# Mutating a nanobody against a Zymoseptoria 14-3-3 protein

The target is a 14-3-3 domain-containing protein from Zymoseptoria.

Target sequence: MLHSNTTRKRALNKQETERALYLSLYELMNRASTVGDEETAFALASILAQDEHCPILYRAHAHMLLGLWLDAPESIEHAKEAITMLEEDYYDELEADGRLQDFDREQVALAKRILRMAEEKAAAVEKNVEADIGCAGPE

Starting nanobody, numbered sequentially: EVQLVESGGGLVQTGDSLRLSCAASGSIAGALGWAWFRQAPGKQRELVARVFLFGTTEYADFAKVRFTISRDTAKQTVYLQMSSLRPEDTAVYYCAVRYDRRDYWGQGTQVTVSS

The predicted pose of the binder on its target:
Amino acid sequence: MLHSNTTRKRALNKQETERALYLSLYELMNRASTVGDEETAFALASILAQDEHCPILYRAHAHMLLGLWLDAPESIEHAKEAITMLEEDYYDELEADGRLQDFDREQVALAKRILRMAEEKAAAVEKNVEADIGCAGPE
Amino acid sequence: EVQLVESGGGLVQTGDSLRLSCAASGSIAGALGWAWFRQAPGKQRELVARVFLFGTTEYADFAKVRFTISRDTAKQTVYLQMSSLRPEDTAVYYCAVRYDRRDYWGQGTQVTVSS
Repeated sequence: MLHSNTTRKRALNKQETERALYLSLYELMNRASTVGDEETAFALASILAQDEHCPILYRAHAHMLLGLWLDAPESIEHAKEAITMLEEDYYDELEADGRLQDFDREQVALAKRILRMAEEKAAAVEKNVEADIGCAGPE
Repeated sequence: EVQLVESGGGLVQTGDSLRLSCAASGSIAGALGWAWFRQAPGKQRELVARVFLFGTTEYADFAKVRFTISRDTAKQTVYLQMSSLRPEDTAVYYCAVRYDRRDYWGQGTQVTVSS
């Protein structure tokens, strides 16, 4: 009997099941974030960002959402991680396969924009603290 | 302050195509998503399509084949390409965006599809 073929079919079915699960969670994360269900969106982003079995693009997007929601330094760390994943892992894979498209380039651009937003928010908080401390009355 | 302005609506015949546009004034960098909704007289407003922050899309069942949502992030504009229009597509079409934990809505553009 061809047990190796049966084992290969079971492994492929498990992989397909895992991919379908991650796609469903990813779609739910995106929908929750858009409709304002912040609790669900944050929970899923936290789970997917840390799941090594989650597809790289979905993980990078989870990091990007966390970069939008959290305060520095975590927001900055997540945005940087998303850029690393997209530029070093996701891009290289697509470029090697000849599949890199405008959509994929836009993901890196978006991640970099999120990083700048997180840095600007952190700088604004720092400026407000300095203003409060430096607000001395006139002589 | 964010203001959304829809355009491109009008009167068309069954089978025609129509492209709606919605432009944002004011910065909405980092908006979580754009959507088109529609509301026919006497009916509840319903989702037509979304484009999420990351560029993936979601469509209502009636729109999956005939309508396409797209966006231009640099121009802060979202589009709805409608084809094979039917009289039941007659409605006021609204664009919406979720930004800074708030939903912003345009005032709507009328689409009328005659037999």

The structures are computed, and each effect on binding is a prediction drawn from the modelled interface, not a measurement.

## CDR2 and CDR1 against the target helices

The first candidate, F52V+F54N in CDR2, gives a large predicted loss. In the starting nanobody, Phe52 rests on the target's Asn30, Arg31 and Thr34. Its neighbor Phe54 lies against target His61, Met64, Leu65 and Leu110, with a backbone hydrogen bond to Gln107. With both rings replaced, the complex can't be modelled reliably, so there are no new contacts to read and neither mutation can be singled out.

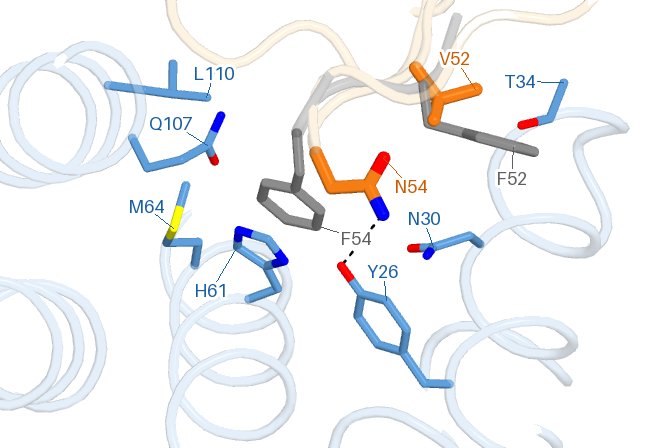
F52V+F54N near target Asn30, Thr34, His61 and Met64, with old side chains in gray, new ones in orange and target residues in blue. Throughout, dashed lines are the polar contacts of just the one model drawn; the description keeps to bonds found in a majority of the models.

G30V in CDR1 brings a large predicted gain. Glycine only grazes the target's Leu68 and Met117, whereas valine packs against both and reaches Leu110 and Arg113. Binder Ala29 also settles onto Met117. The likely explanation is that a compact, branched side chain covers a mostly hydrophobic patch that glycine leaves bare. This becomes the working design.

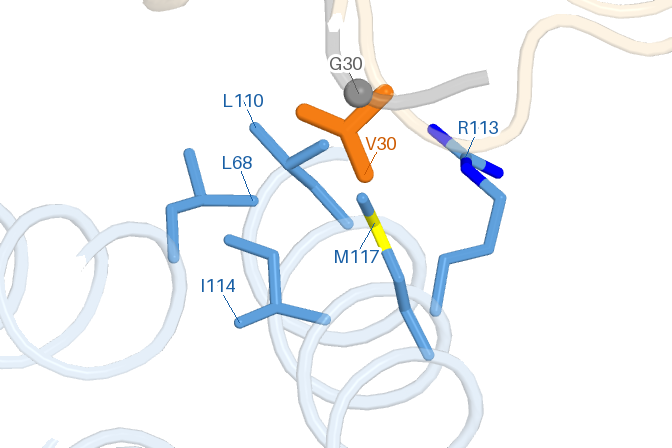
G30V with target Leu68, Leu110, Arg113, Ile114 and Met117.

## CDR3 and its neighboring loops

A29K+R98P, in CDR1 and CDR3, comes out as a large predicted loss. Lysine at 29 touches target Met117 just as alanine does. Binder Arg98 forms a salt bridge with target Glu38 and lies on Thr34 and Gly36, but proline keeps only Thr34. The missing charge pair, proline's backbone constraint or the added lysine could each contribute.

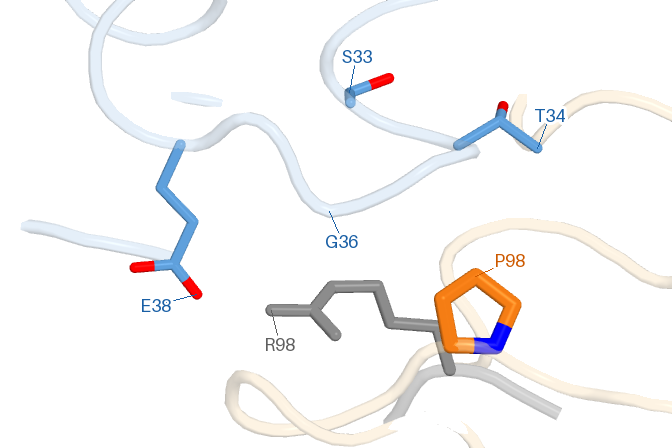
R98P with target Ser33, Thr34, Gly36 and Glu38.

For F52L+R101Y, in CDR2 and CDR3, the predicted loss is also large. Leucine at 52 holds on to target Asn30 and Thr34 but lets go of Arg31. Tyrosine at 101 packs against target Glu38 and Trp69, yet can't form arginine's salt bridge to Glu38, and the bridge from binder Arg98 disappears too. Leaving that carboxylate without a positive partner is a plausible cost, though the leucine may share the blame.

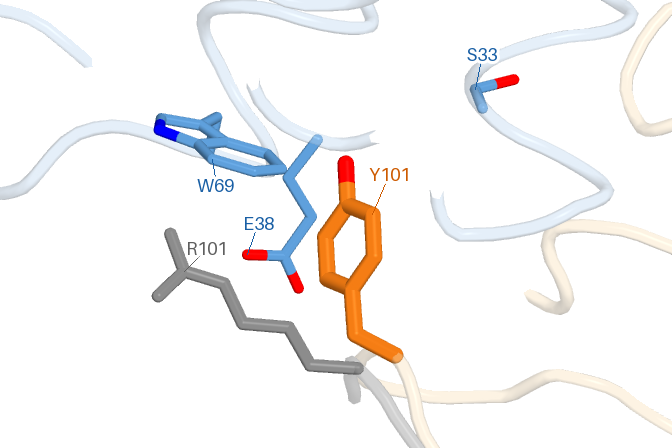
R101Y with target Ser33, Glu38 and Trp69.

Y99W in CDR3 leaves predicted binding essentially unchanged. Tyrosine has no consistent contact with the target, while the larger tryptophan reaches its Met117. An extra contact doesn't automatically pay, and the working design keeps Tyr99.

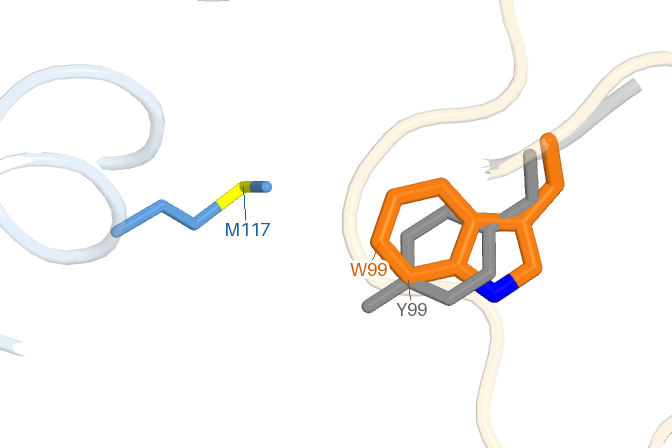
Y99W beside target Met117.

In CDR2, F54H+E58W produces a large predicted loss. It replaces the phenyl ring on target His61, Met64, Leu65 and Leu110 with a more polar imidazole, and removes the salt bridge between binder Glu58 and target Arg31. No dependable binding mode emerges, and this pair can't show what each mutation costs.

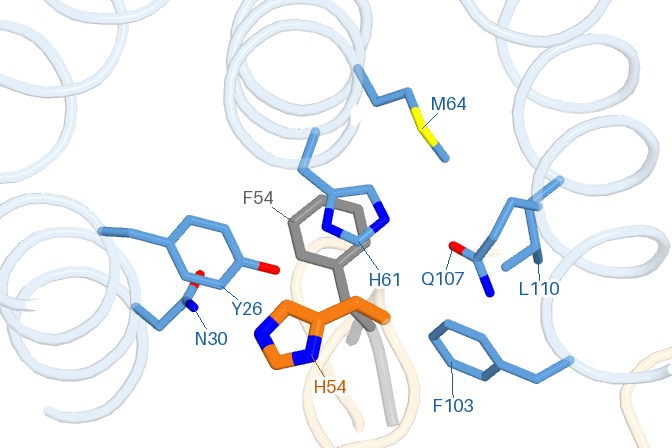
F54H with target residues including Tyr26, His61, Met64 and Leu110.

Replacing both CDR3 arginines, R98S+R101T, leads to a predicted loss. Each arginine pairs with target Glu38, whereas serine merely brushes Thr34 and threonine hardly reaches Glu38. Short, neutral side chains supply neither the reach nor the charge, which again suggests that Glu38 favors a positive partner.

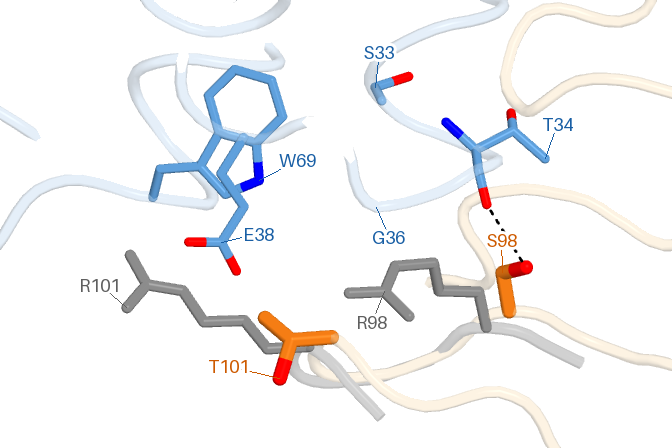
R98S+R101T with target Ser33, Thr34, Gly36, Glu38 and Trp69.

## The hydrophobic surface and the helix around Thr34

L32F+L53A, in CDR1 and CDR2, yields a predicted loss. Phenylalanine at 32 keeps the backbone hydrogen bond to target Thr34 and adds packing on Leu65 and Leu68. Alanine at 53, however, is almost out of reach of target Leu110, which leucine covers. Binder Val30 and Phe54 also leave Leu110, with Phe54 picking up Ile114. Uncovering Leu110 may outweigh the additions, though either mutation could drive the rearrangement.

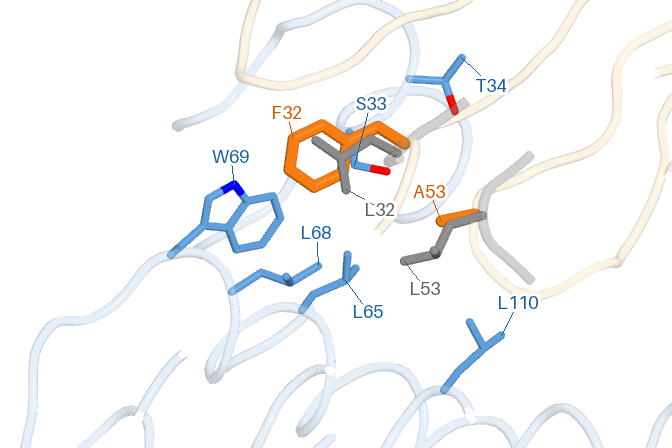
L32F+L53A with target residues including Thr34, Leu65, Leu68 and Leu110.

With F54Q, predicted binding stays about level. Glutamine keeps phenylalanine's contact with target His61 but gives up Met64, Leu65 and Leu110, and binder Val30 comes off Leu110 as well. In exchange, it hydrogen-bonds to target Tyr26, and a backbone hydrogen bond to Gln107 appears. Well-placed polar bonds can apparently make up for lost packing here. The working design retains Phe54.

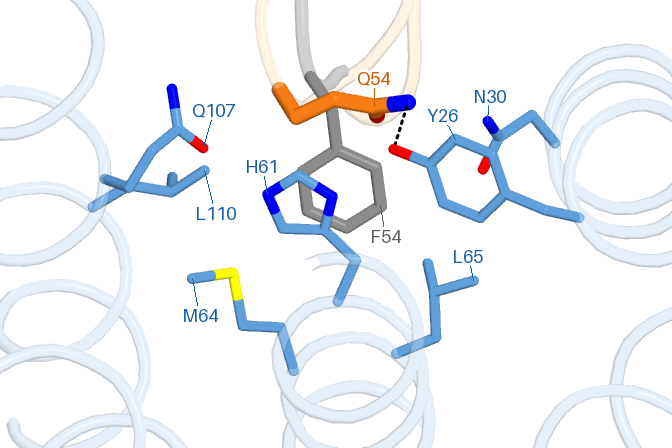
F54Q with target residues including Tyr26, His61, Met64 and Gln107.

F52G delivers a predicted gain and joins Val30 in the working design. The ring's packing on target Asn30, Arg31 and Thr34 shrinks to a glancing touch on Thr34, and the neighbors adjust. Binder Arg50 moves away from the like-charged target Arg31, packs on Val35 and hydrogen-bonds to its backbone, while binder Tyr99 reaches Met117. Binder Leu32 loses its backbone hydrogen bond to Thr34, and Arg98 leaves that residue too. Removing the side chain may let the loops seat better overall.

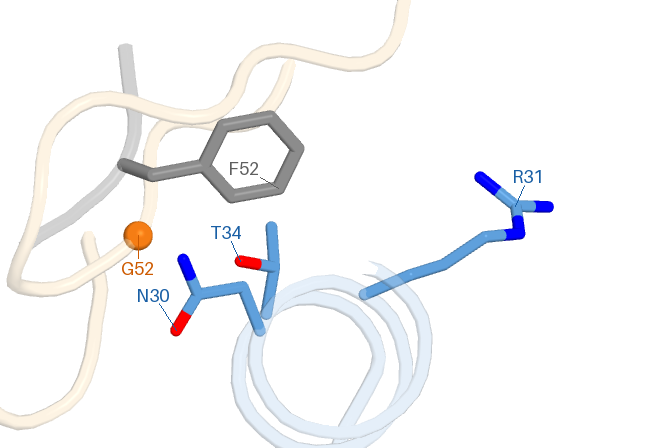
F52G with target Asn30, Arg31 and Thr34.

The CDR2 pair F54Y+T56Q registers a predicted loss. Tyrosine at 54 keeps target His61, Met64 and Leu65, adds Asn30 and hydrogen-bonds to the His61 backbone, but loses Leu110. Glutamine at 56 only skims target Asn30 and Thr34, as threonine does. Hydrogen bonds from the binder's Ala29 backbone to target Arg113 and from binder Arg50 to the Val35 backbone also vanish. A shifted fit could be the cause, but the contacts don't settle it.

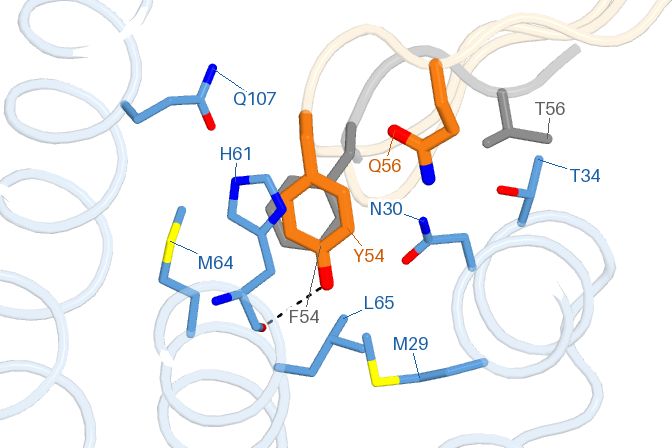
F54Y+T56Q with target residues including Asn30, Thr34, His61 and Met64.

T56N+R98L scores a predicted gain and becomes the working design. Asparagine turns threonine's faint contacts into packing on target Asn30 and a hydrogen bond to Thr34, a natural match for this polar stretch of helix. Leucine at 98 gives up the Glu38 salt bridge and sits loosely along target Ser33 to Gly36, while binder Arg101 keeps its bridge and now packs on Glu38 too. One arginine therefore seems sufficient.

The gain comes even though binder Arg50 returns near target Arg31 and the hydrogen bonds from Ala29 and Arg50 are lost, as in the previous candidate. Asn56 is an appealing explanation, but neither mutation is tested alone.

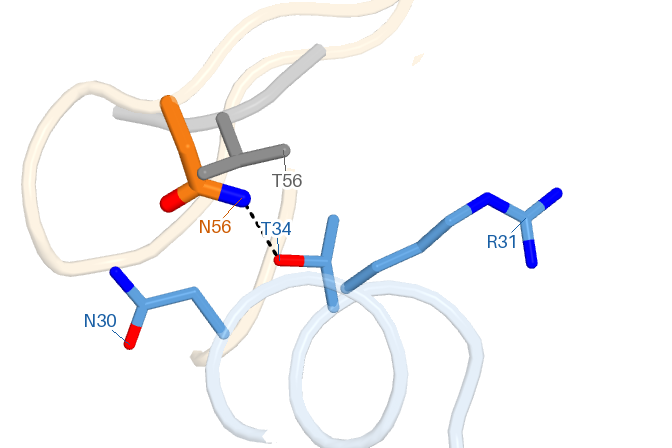
T56N with target Asn30, Arg31 and Thr34.

## The surface around His61, Leu65 and Trp69

F54H by itself causes a large predicted loss. Phenylalanine lies on target His61, Met64, Leu65 and Leu110, but with histidine the nanobody has no reliable modelled position. So histidine could account for the earlier F54H+E58W result without help from E58W. Polarity alone isn't the reason, since glutamine is tolerated. Perhaps the rigid imidazole matches neither phenylalanine's packing nor glutamine's hydrogen-bond geometry.

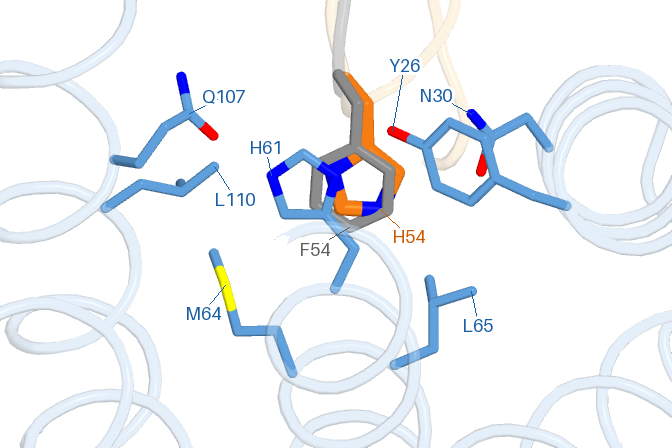
F54H laid onto the working design's pose, with target residues including Tyr26, His61, Met64 and Leu110.

L32F+L98P results in a predicted loss. Leucine at 32 now rests on target Trp69, and phenylalanine extends this to Ser33, Leu65 and Leu68. Proline at 98 trades leucine's loose contacts for packing on target Gly36. Meanwhile, binder Val30 leaves target Ile114 and binder Arg101 stops packing on Glu38. Either the bulkier ring or the stiffer CDR3 could be disturbing those neighbors.

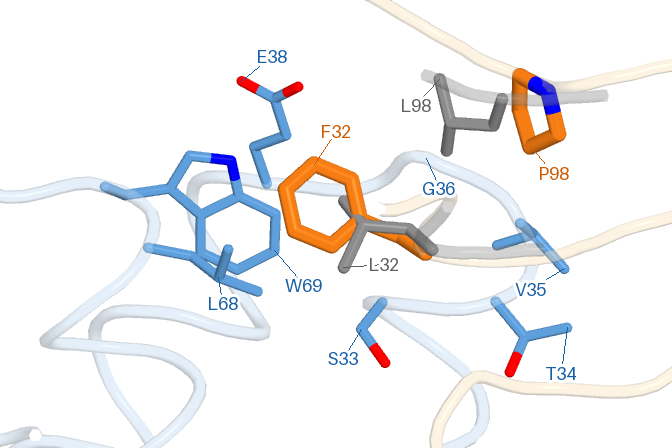
L32F+L98P with target residues including Ser33, Gly36, Leu68 and Trp69.

L32W+L53Y incurs a large predicted loss. Tryptophan at 32 spreads from target Trp69 onto Ser33, Leu65 and Leu68, and tyrosine at 53 adds Met64 and Ile114 to leucine's contact with Leu110. Binder Phe54, however, comes off Leu110. The larger rings touch more of the target but may crowd a surface that the leucines already fit.

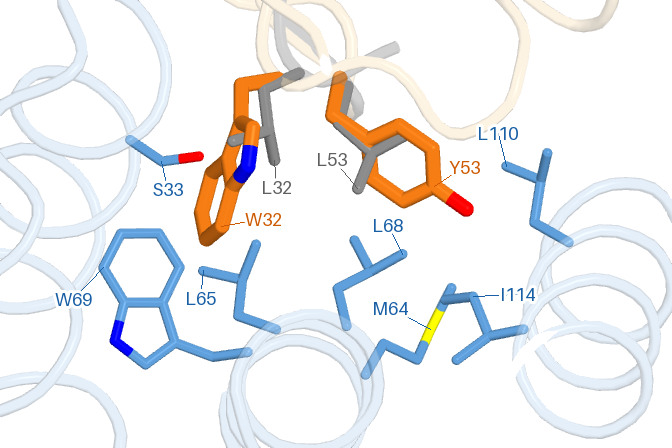
L32W+L53Y with target residues including Met64, Leu68, Trp69 and Leu110.

## What this target wants from a binder

The best design overall carries G30V+F52G+T56N+R98L, with a confidently modelled interface and a large predicted gain over the start.

Final sequence: EVQLVESGGGLVQTGDSLRLSCAASGSIAVALGWAWFRQAPGKQRELVARVGLFGNTEYADFAKVRFTISRDTAKQTVYLQMSSLRPEDTAVYYCAVLYDRRDYWGQGTQVTVSS

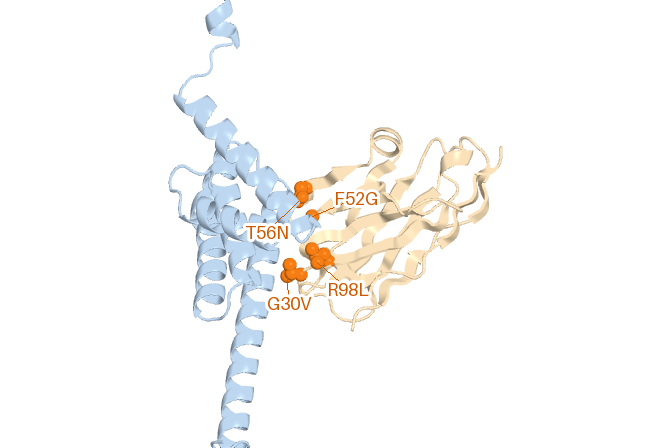
The final complex, with the target in pale blue, the nanobody in pale orange and side chains that differ from the start as orange spheres.

The predictions favor a hydrophobic core of moderate bulk. Binder Val30, the clearest single improvement, covers target Leu68, Leu110, Ile114 and Met117, with Leu32 on Trp69 and Leu53 on Leu110. Position 54 suits phenylalanine against target His61, Met64, Leu65 and Leu110, or about equally glutamine reaching Tyr26.

Around that core, they favor glycine over phenylalanine at binder position 52. The preferred design also has Asn56 hydrogen-bonding to target Thr34, Glu58 paired with Arg31 and Arg101 paired with Glu38, although none of these is tested in isolation. Position 98 can do without its charge, at least alongside Asn56 and Arg101.

The predictions argue most directly against histidine at 54. On the weaker evidence of paired mutations, they also discourage aromatics at 32, alanine or tyrosine at 53, proline at 98 and leaving target Glu38 without a positive partner.